The surface this nanobody covers is mostly helical, a mix of nonpolar and polar side chains drawn from the first helix and the latter part of its target, a bacterial Nif11 family protein. All structures here are computed, and each verdict reflects a predicted interface rather than a measured affinity.

The target sequence: MSQVEIERFLGRCITDADFRVRAATSLDSACYGEGFTLSNEEKSFLRQVDYSQFRSLAEALDDSIRRR

The starting binder: QVQLVESGGGSVQAGGSLRLSCAASGNIDSLYLAGWFRQAPGKEREGVAALLAYTGTAYYADSVKGRFTVSLDNAKNTVYLQMNSLKPEDTALYYCAALIRITDSSGRSRRLYFYWGQGTQVTVSA

A model of the two together, with the target as the first chain:
Amino acid sequence: MSQVEIERFLGRCITDADFRVRAATSLDSACYGEGFTLSNEEKSFLRQVDYSQFRSLAEALDDSIRRR
Amino acid sequence: QVQLVESGGGSVQAGGSLRLSCAASGNIDSLYLAGWFRQAPGKEREGVAALLAYTGTAYYADSVKGRFTVSLDNAKNTVYLQMNSLKPEDTALYYCAALIRITDSSGRSRRLYFYWGQGTQVTVSA
């Protein structure tokens, strides 16, 4: 519903490889399990994101963060 | 449409500093995520830093953490990468990228896309 909620979702995609895979596979399932409050319009936008490009950014960052 | 234009690259000796800029222009509705990538000759492109635009949370690759700082000037739609304590291994072509929602020419039909710049070269000599 808001930029804050979308950014929380994107931050989770950056830091959590398992979440990133779930979001790419089924956005609704990823959102439900983690308590995201996103409108149907926002979910529609997030389903169109090219997660392969997003993964490319996140993998180098994920390695530096995920050990924790 | 949206264009990302990088600037601020150049040559510097090890230990030096550079500040890269990435100006976004076009019919931008919302900018959500901005980031910097780099690609050294013969290597795959790798992520360097990312910034969530509104919340301001930043993420960095281990190899640059503590040396590089990503920031955003929302009024100018410009993303910066401050690079300090540069090392020869930082030599690469640096790209900015952003996840941006745009509006169409009628002011409707918003899309959320990754946009990429053309790159700016950073060369760090020993």
């Amino acid at each position: 519903m808001s930029q804050v909620e979308i950014e929380r979702f994107l931050g989770r995609c950056i830091t959590d490889a398992d979440f990133r895979v779930r979001a790419a596979t089924s956005l609704d399932s990823a959102c439900y399990g983690e308590g995201f409050t996103l409108s149907n319009e926002e979910k529609s936008f997030l389903r169109q994101v090219d997660y392969s490009q997003f993964r490319s950014l996140a993998e180098a960052l994920d390695d530096s963060i995920r050990r924790r | 449409q949206v264009q990302l234009v990088e600037s601020g690259g150049g040559s510097v000796q090890a230990g030096g500093s550079l500040r890269l800029s990435c100006a976004a222009s076009g019919n931008i509705d919302s900018l959500y995520l901005a980031g910097w990538f780099r690609q050294a000759p013969g290597k795959e492109r790798e992520g360097v830093a990312a910034l969530l635009a509104y919340t301001g949370t930043a993420y960095y690759a281990d190899s640059v953490k503590g040396r590089f700082t990503v920031s955003l000037d929302n009024a100018k739609n410009t993303v910066y990468l401050q690079m300090n304590s540069l090392k020869p291994e930082d030599t690469a072509l640096y790209y900015c990228a952003a996840l941006i929602r745009i509006t169409d020419s009628s002011g409707r039909s918003r899309r959320l896309y990754f946009y990429w710049g053309q790159g700016t070269q950073v060369t760090v000599s020993a």

Numbering runs sequentially along each chain, without an antibody scheme. Initially, the binder's CDR1 and CDR2 loops lie along the target's first helix, around Gln3 and Glu7, while CDR3 covers target Phe45 through Phe54. Each step alters the parent sequence, meaning the best design so far.

What does leucine in place of Arg101, in CDR3, do? The variant outperforms the start in silico and becomes the parent sequence. Both side chains rest against target Phe45, so the partner is unchanged. An uncharged, nonpolar residue plausibly suits that aromatic ring at a lower cost in lost hydration.

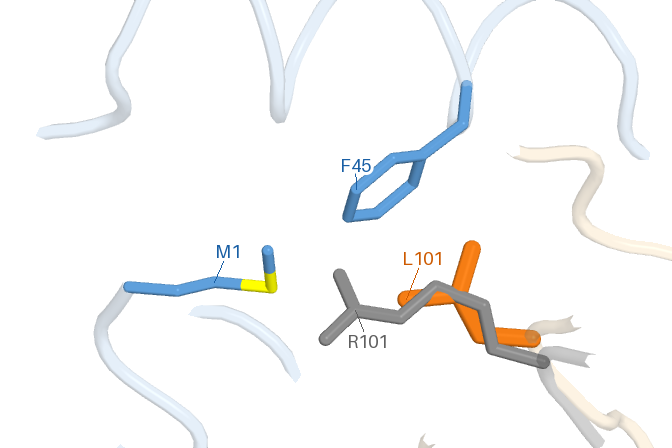
Leucine in place of Arg101 near target Met1 and Phe45, with the old side chain gray, the new one orange and target residues blue. Here and below, any dashes link polar atoms that lie close in one sampled model; the text follows the consensus of the predictions, so the two can differ.

How does the binder respond to tyrosine in place of Leu52 and leucine in place of Tyr113? The predicted effect is strongly negative, and both are dropped. Leu52 in CDR2 lies against target Glu7, while Tyr113 in CDR3 only grazes Gln48. The variant cannot be placed reliably on the target. A bulky ring at 52 might crowd the helix, but neither substitution is tested alone.

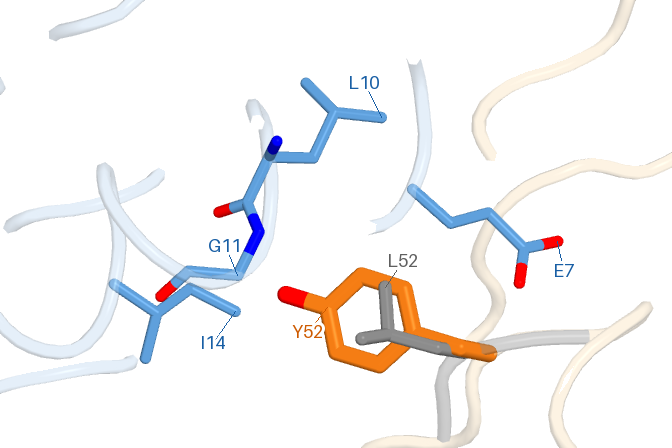
Tyrosine in place of Leu52, with target Glu7, Leu10, Gly11 and Ile14.

What about leucine in place of Tyr59, in CDR2, with glutamine in place of Tyr113? This pair underperforms in silico and is set aside. Tyr59 spans target Ile14, Thr15, Leu61 and Ile65, whereas leucine reaches only Ile14 and Leu61. Gln113 finds no lasting partner, and binder Leu112 loses target Leu46. Reduced coverage of nonpolar surface is a reasonable explanation, though either substitution could contribute.

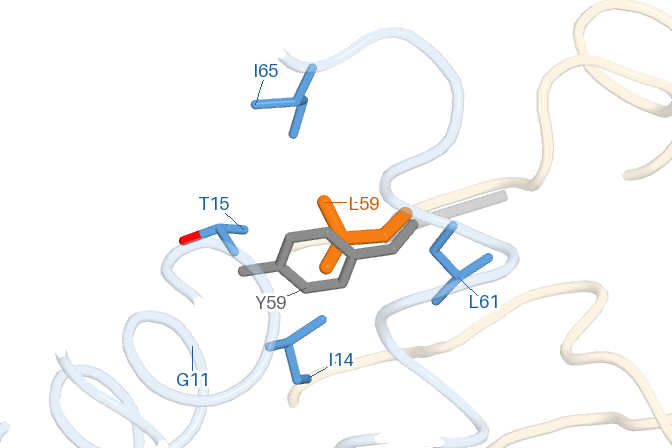
Leucine in place of Tyr59, with target Ile14, Thr15, Leu61 and Ile65.

Does lysine in place of Tyr54, in CDR2, make a difference? The predicted effect is neutral, so tyrosine stays. Like the ring, lysine lies against target Gln3 and Val4, and the backbone hydrogen bond to Glu7, which needs no particular side chain, persists. Small gains and losses elsewhere appear to cancel.

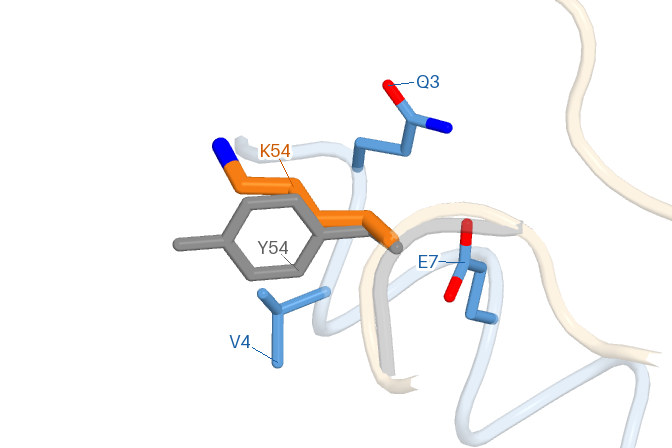
Lysine in place of Tyr54, with target Gln3, Val4 and Glu7.

What follows from asparagine in place of Tyr54 together with tryptophan in place of Leu112? The design underperforms badly in silico and is discarded. In the parent sequence, CDR3's Leu112 nestles among target Phe45, Leu46 and Val49, but the variant has no dependable bound arrangement. Tryptophan may be too large there, or asparagine may cover Gln3 and Val4 poorly.

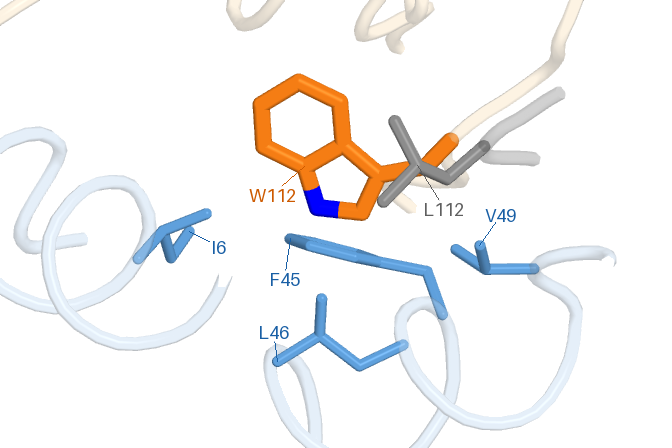
Tryptophan in place of Leu112, overlaid on the earlier design's pose, with target Ile6, Phe45, Leu46 and Val49.

How do phenylalanine in place of Tyr32 and tryptophan in place of Phe114 fare? Their predicted effect is positive, and both enter the parent sequence. In CDR1, Phe32 keeps target Gln3, Ile6 and Leu10 and adds Met1, largely nonpolar company for a ring without a hydroxyl. In CDR3, Trp114 keeps Gln53 and Phe54, extends to Asp50 and hydrogen-bonds to its backbone, presumably through the ring NH that phenylalanine lacks. Binder Leu112 loses Leu46 and Trp116 loses a hydrogen bond to Gln53, yet the pair still comes out ahead.

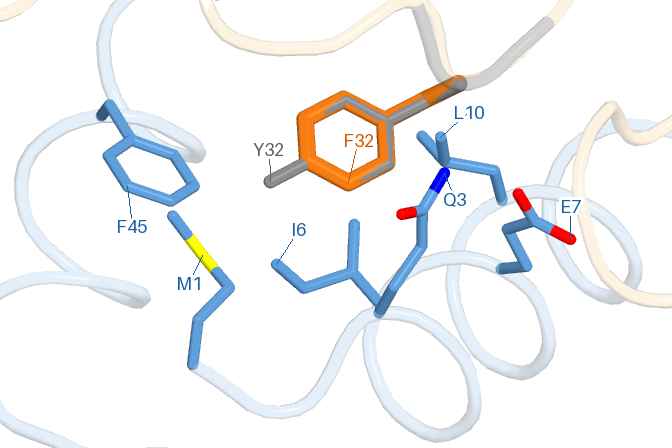
Phenylalanine in place of Tyr32, with target Met1, Gln3, Ile6 and Leu10.

What happens with isoleucine in place of Leu31 and threonine in place of Leu101? Together they outperform the parent sequence in silico and are carried forward. Ile31 in CDR1 retains the backbone hydrogen bond to target Gln3, and Thr101 stays against Phe45 but gives up Met1. Binder Phe32 also loses Leu10, and Arg110 loses its salt bridge to target Glu41. These contacts do not explain the gain.

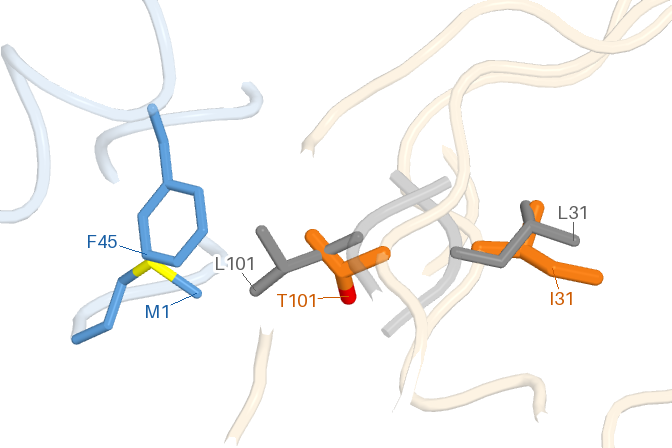
Isoleucine in place of Leu31 and threonine in place of Leu101, with target Met1 and Phe45.

What does lysine in place of Tyr54 do in this updated background? Here the predicted effect is sharply negative, and tyrosine stays. The ring's contacts with target Gln3 and Val4 give way to a model with no trustworthy placement. Since the same substitution was neutral earlier, its effect seems to depend on the surrounding sequence.

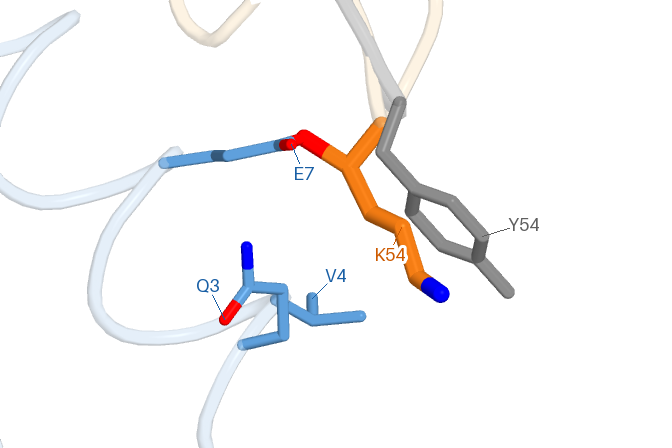
Lysine in place of Tyr54 in the updated binder, with target Gln3, Val4 and Glu7.

Where do glutamine in place of Ser30 and methionine in place of Ser109 lead? The variant underperforms in silico, so both serines remain. Gln30 in CDR1 only brushes target Gln3, as serine does, while Met109 in CDR3 turns a faint contact with Phe45 into a fuller one. The contacts leave the decline unexplained, and show that touching more of the target is not enough.

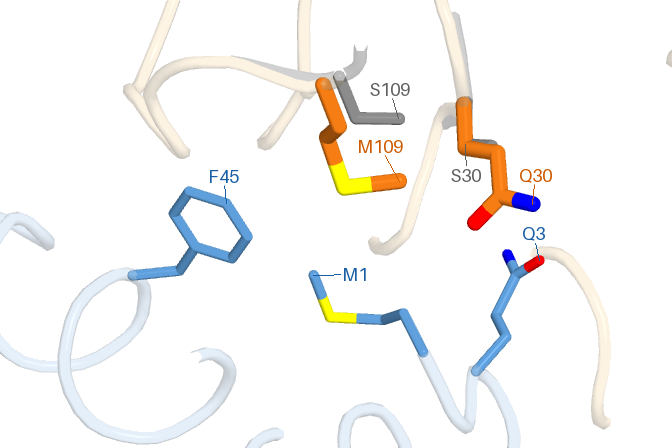
Glutamine in place of Ser30 and methionine in place of Ser109, with target Met1, Gln3 and Phe45.

And isoleucine in place of Ser30, combined with lysine in place of Tyr54? This pair outperforms the parent sequence in silico and replaces it. Ile30 settles against target Gln3, and Lys54 preserves tyrosine's contacts with Gln3, Val4 and Glu7. Binder Phe32 gains Met1 and Glu7, and framework Arg45 hydrogen-bonds to target Gln53. Because lysine alone fared so poorly in the same background, Ile30 makes the difference between those variants, perhaps by steadying CDR1 against the helix. Whether it needs the lysine is untested.

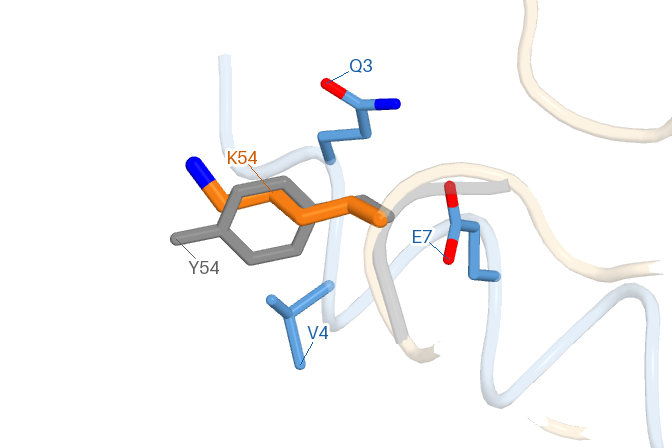
Lysine in place of Tyr54, with target Gln3, Val4 and Glu7.

What comes of proline in place of Ala58 and threonine in place of Ser109? The design holds level in silico, and neither is adopted. Position 58 in CDR2 makes no persistent target contact with either residue. Ser109 by now rests against target Phe45, and threonine adds Met1 with no evident benefit.

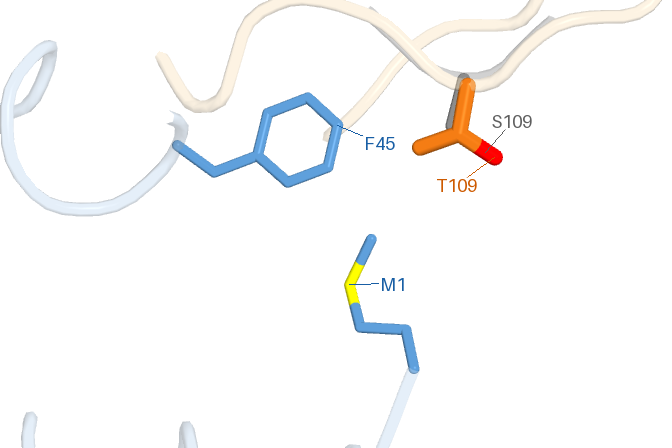
Threonine in place of Ser109, with target Met1 and Phe45.

How does the interface take alanine in place of Ser109 and threonine in place of Trp114? The predicted effect is negative and large, and both are rejected. Ala109 lets go of target Phe45. Thr114 merely skims Gln53, forfeiting tryptophan's contacts with Asp50 and Phe54 and its hydrogen bond. Framework contacts with target Gln53, Ser56 and Ala60 also disappear. Losing the large ring is the likelier cause, although this step cannot separate the two.

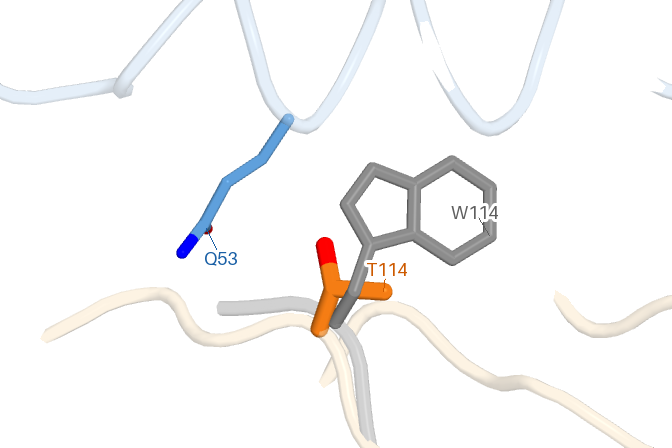
Threonine in place of Trp114 beside target Gln53, with the old binder overlaid on the new pose.

What does proline in place of Ala58 do by itself? The predicted effect is again neutral, and alanine stays. Neither residue engages the target, and the backbone apparently tolerates proline's restraint. This also suggests that Thr109 was roughly neutral in the earlier pair.

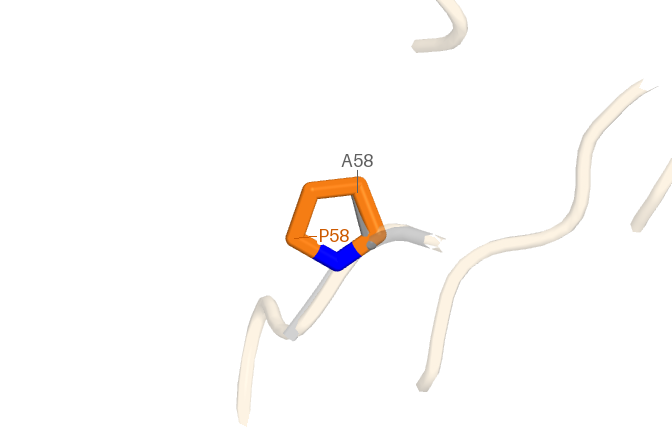
Proline in place of Ala58, with no target residue close enough to be drawn.

What is the result of serine in place of Leu52 and proline in place of Lys54? The variant underperforms severely in silico and is abandoned. Both original residues meet target Glu7, and without them no convincing complex emerges. Serine removes nonpolar bulk, while proline has no backbone NH to offer Glu7 and may distort CDR2. Either could be responsible.

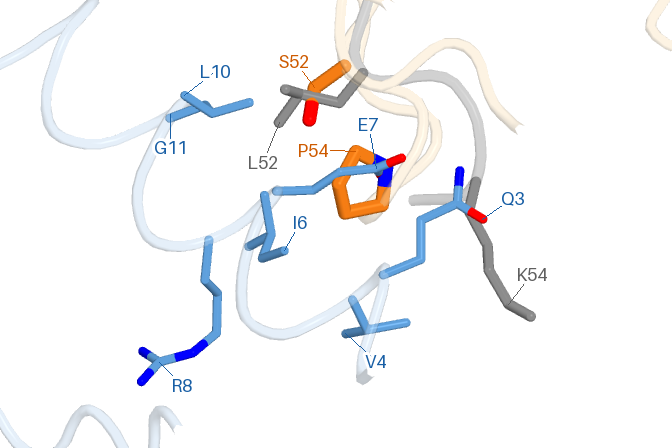
Serine in place of Leu52 and proline in place of Lys54, overlaid on the earlier design's pose, with target Gln3, Val4 and Glu7 among those drawn.

How about serine in place of Ile30 with tryptophan in place of Ser109? The predicted effect is negative, leaving the parent sequence unchanged. Ser30 scarcely reaches target Gln3, binder Phe32 loses Met1 and Glu7, and Trp109 fails to hold Phe45. Binder Asp62 also comes near the like-charged target Asp63. The CDR1 losses fit a supporting role for Ile30, though tryptophan may share the blame.

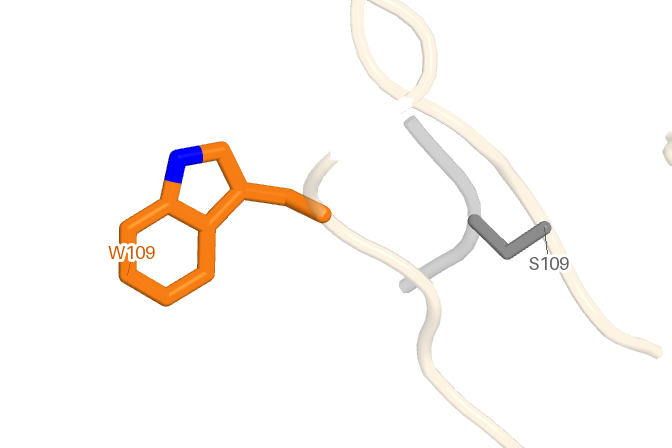
Tryptophan in place of Ser109, with the old binder overlaid on the new pose and no target residue close enough to be drawn.

What do phenylalanine in place of Lys54 and leucine in place of Tyr113 bring? They underperform in silico and are not kept. Binder Phe54 preserves lysine's contacts with target Gln3, Val4 and Glu7, but Leu113 hardly meets Gln48, against which tyrosine now rests. Binder Phe32 loses Glu7, and binder Asp62 loses a backbone hydrogen bond with Ala60. The smaller residue at 113 may matter, as may removing a positive charge near Glu7.

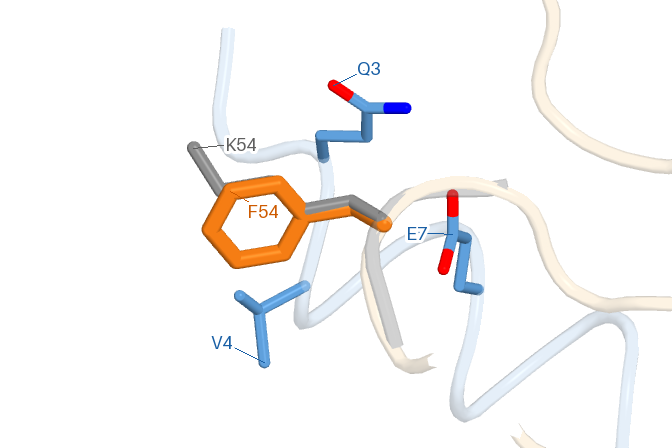
Phenylalanine in place of Lys54, with target Gln3, Val4 and Glu7.

The best design overall carries Ile30, Ile31, Phe32, Lys54, Thr101 and Trp114. It far outperforms the start in silico, and its interface is predicted with confidence.

Its sequence: QVQLVESGGGSVQAGGSLRLSCAASGNIDIIFLAGWFRQAPGKEREGVAALLAKTGTAYYADSVKGRFTVSLDNAKNTVYLQMNSLKPEDTALYYCAALITITDSSGRSRRLYWYWGQGTQVTVSA

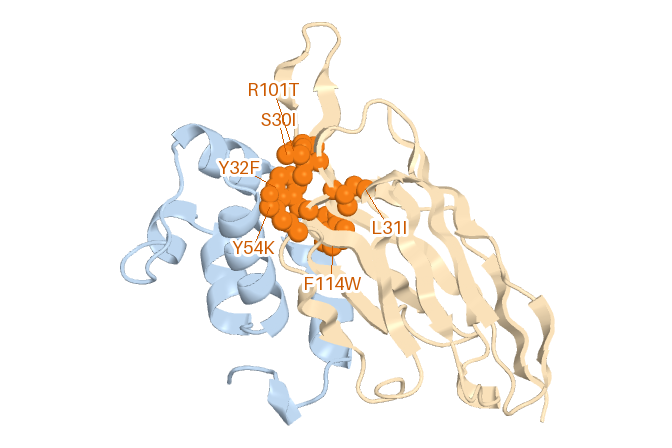
The final complex, with the target pale blue, the binder pale orange and the side chains that differ from the start as orange spheres.

Along the target's first helix, the predictions favor nonpolar CDR1 side chains, with Ile30 against Gln3 and Phe32 across Met1, Gln3, Ile6 and Glu7. Target Glu7 takes hydrogen bonds from the backbone of binder residues 53 to 55 and from the Thr55 side chain, with Leu52 alongside. Position 54 accepts tyrosine or, depending on its background, lysine. Binder Tyr59 covers target Ile14 and Thr15.

On the rest of the surface, they favor tryptophan at binder position 114 against target Asp50, Gln53 and Phe54, leucines at 99 and 112 around Val49, and tyrosine at 113 beside Gln48. Near target Phe45, they prefer an uncharged residue at 101 and serine or threonine at 109, while position 58 tolerates alanine or proline.

The changes to avoid are replacing Leu52, putting proline or asparagine at 54, enlarging Leu112 or Ser109 substantially, and shrinking Tyr59, Tyr113 or Trp114. Each was tried only alongside another substitution, so these are cautions about what the predictions disfavor, with individual causes still uncertain.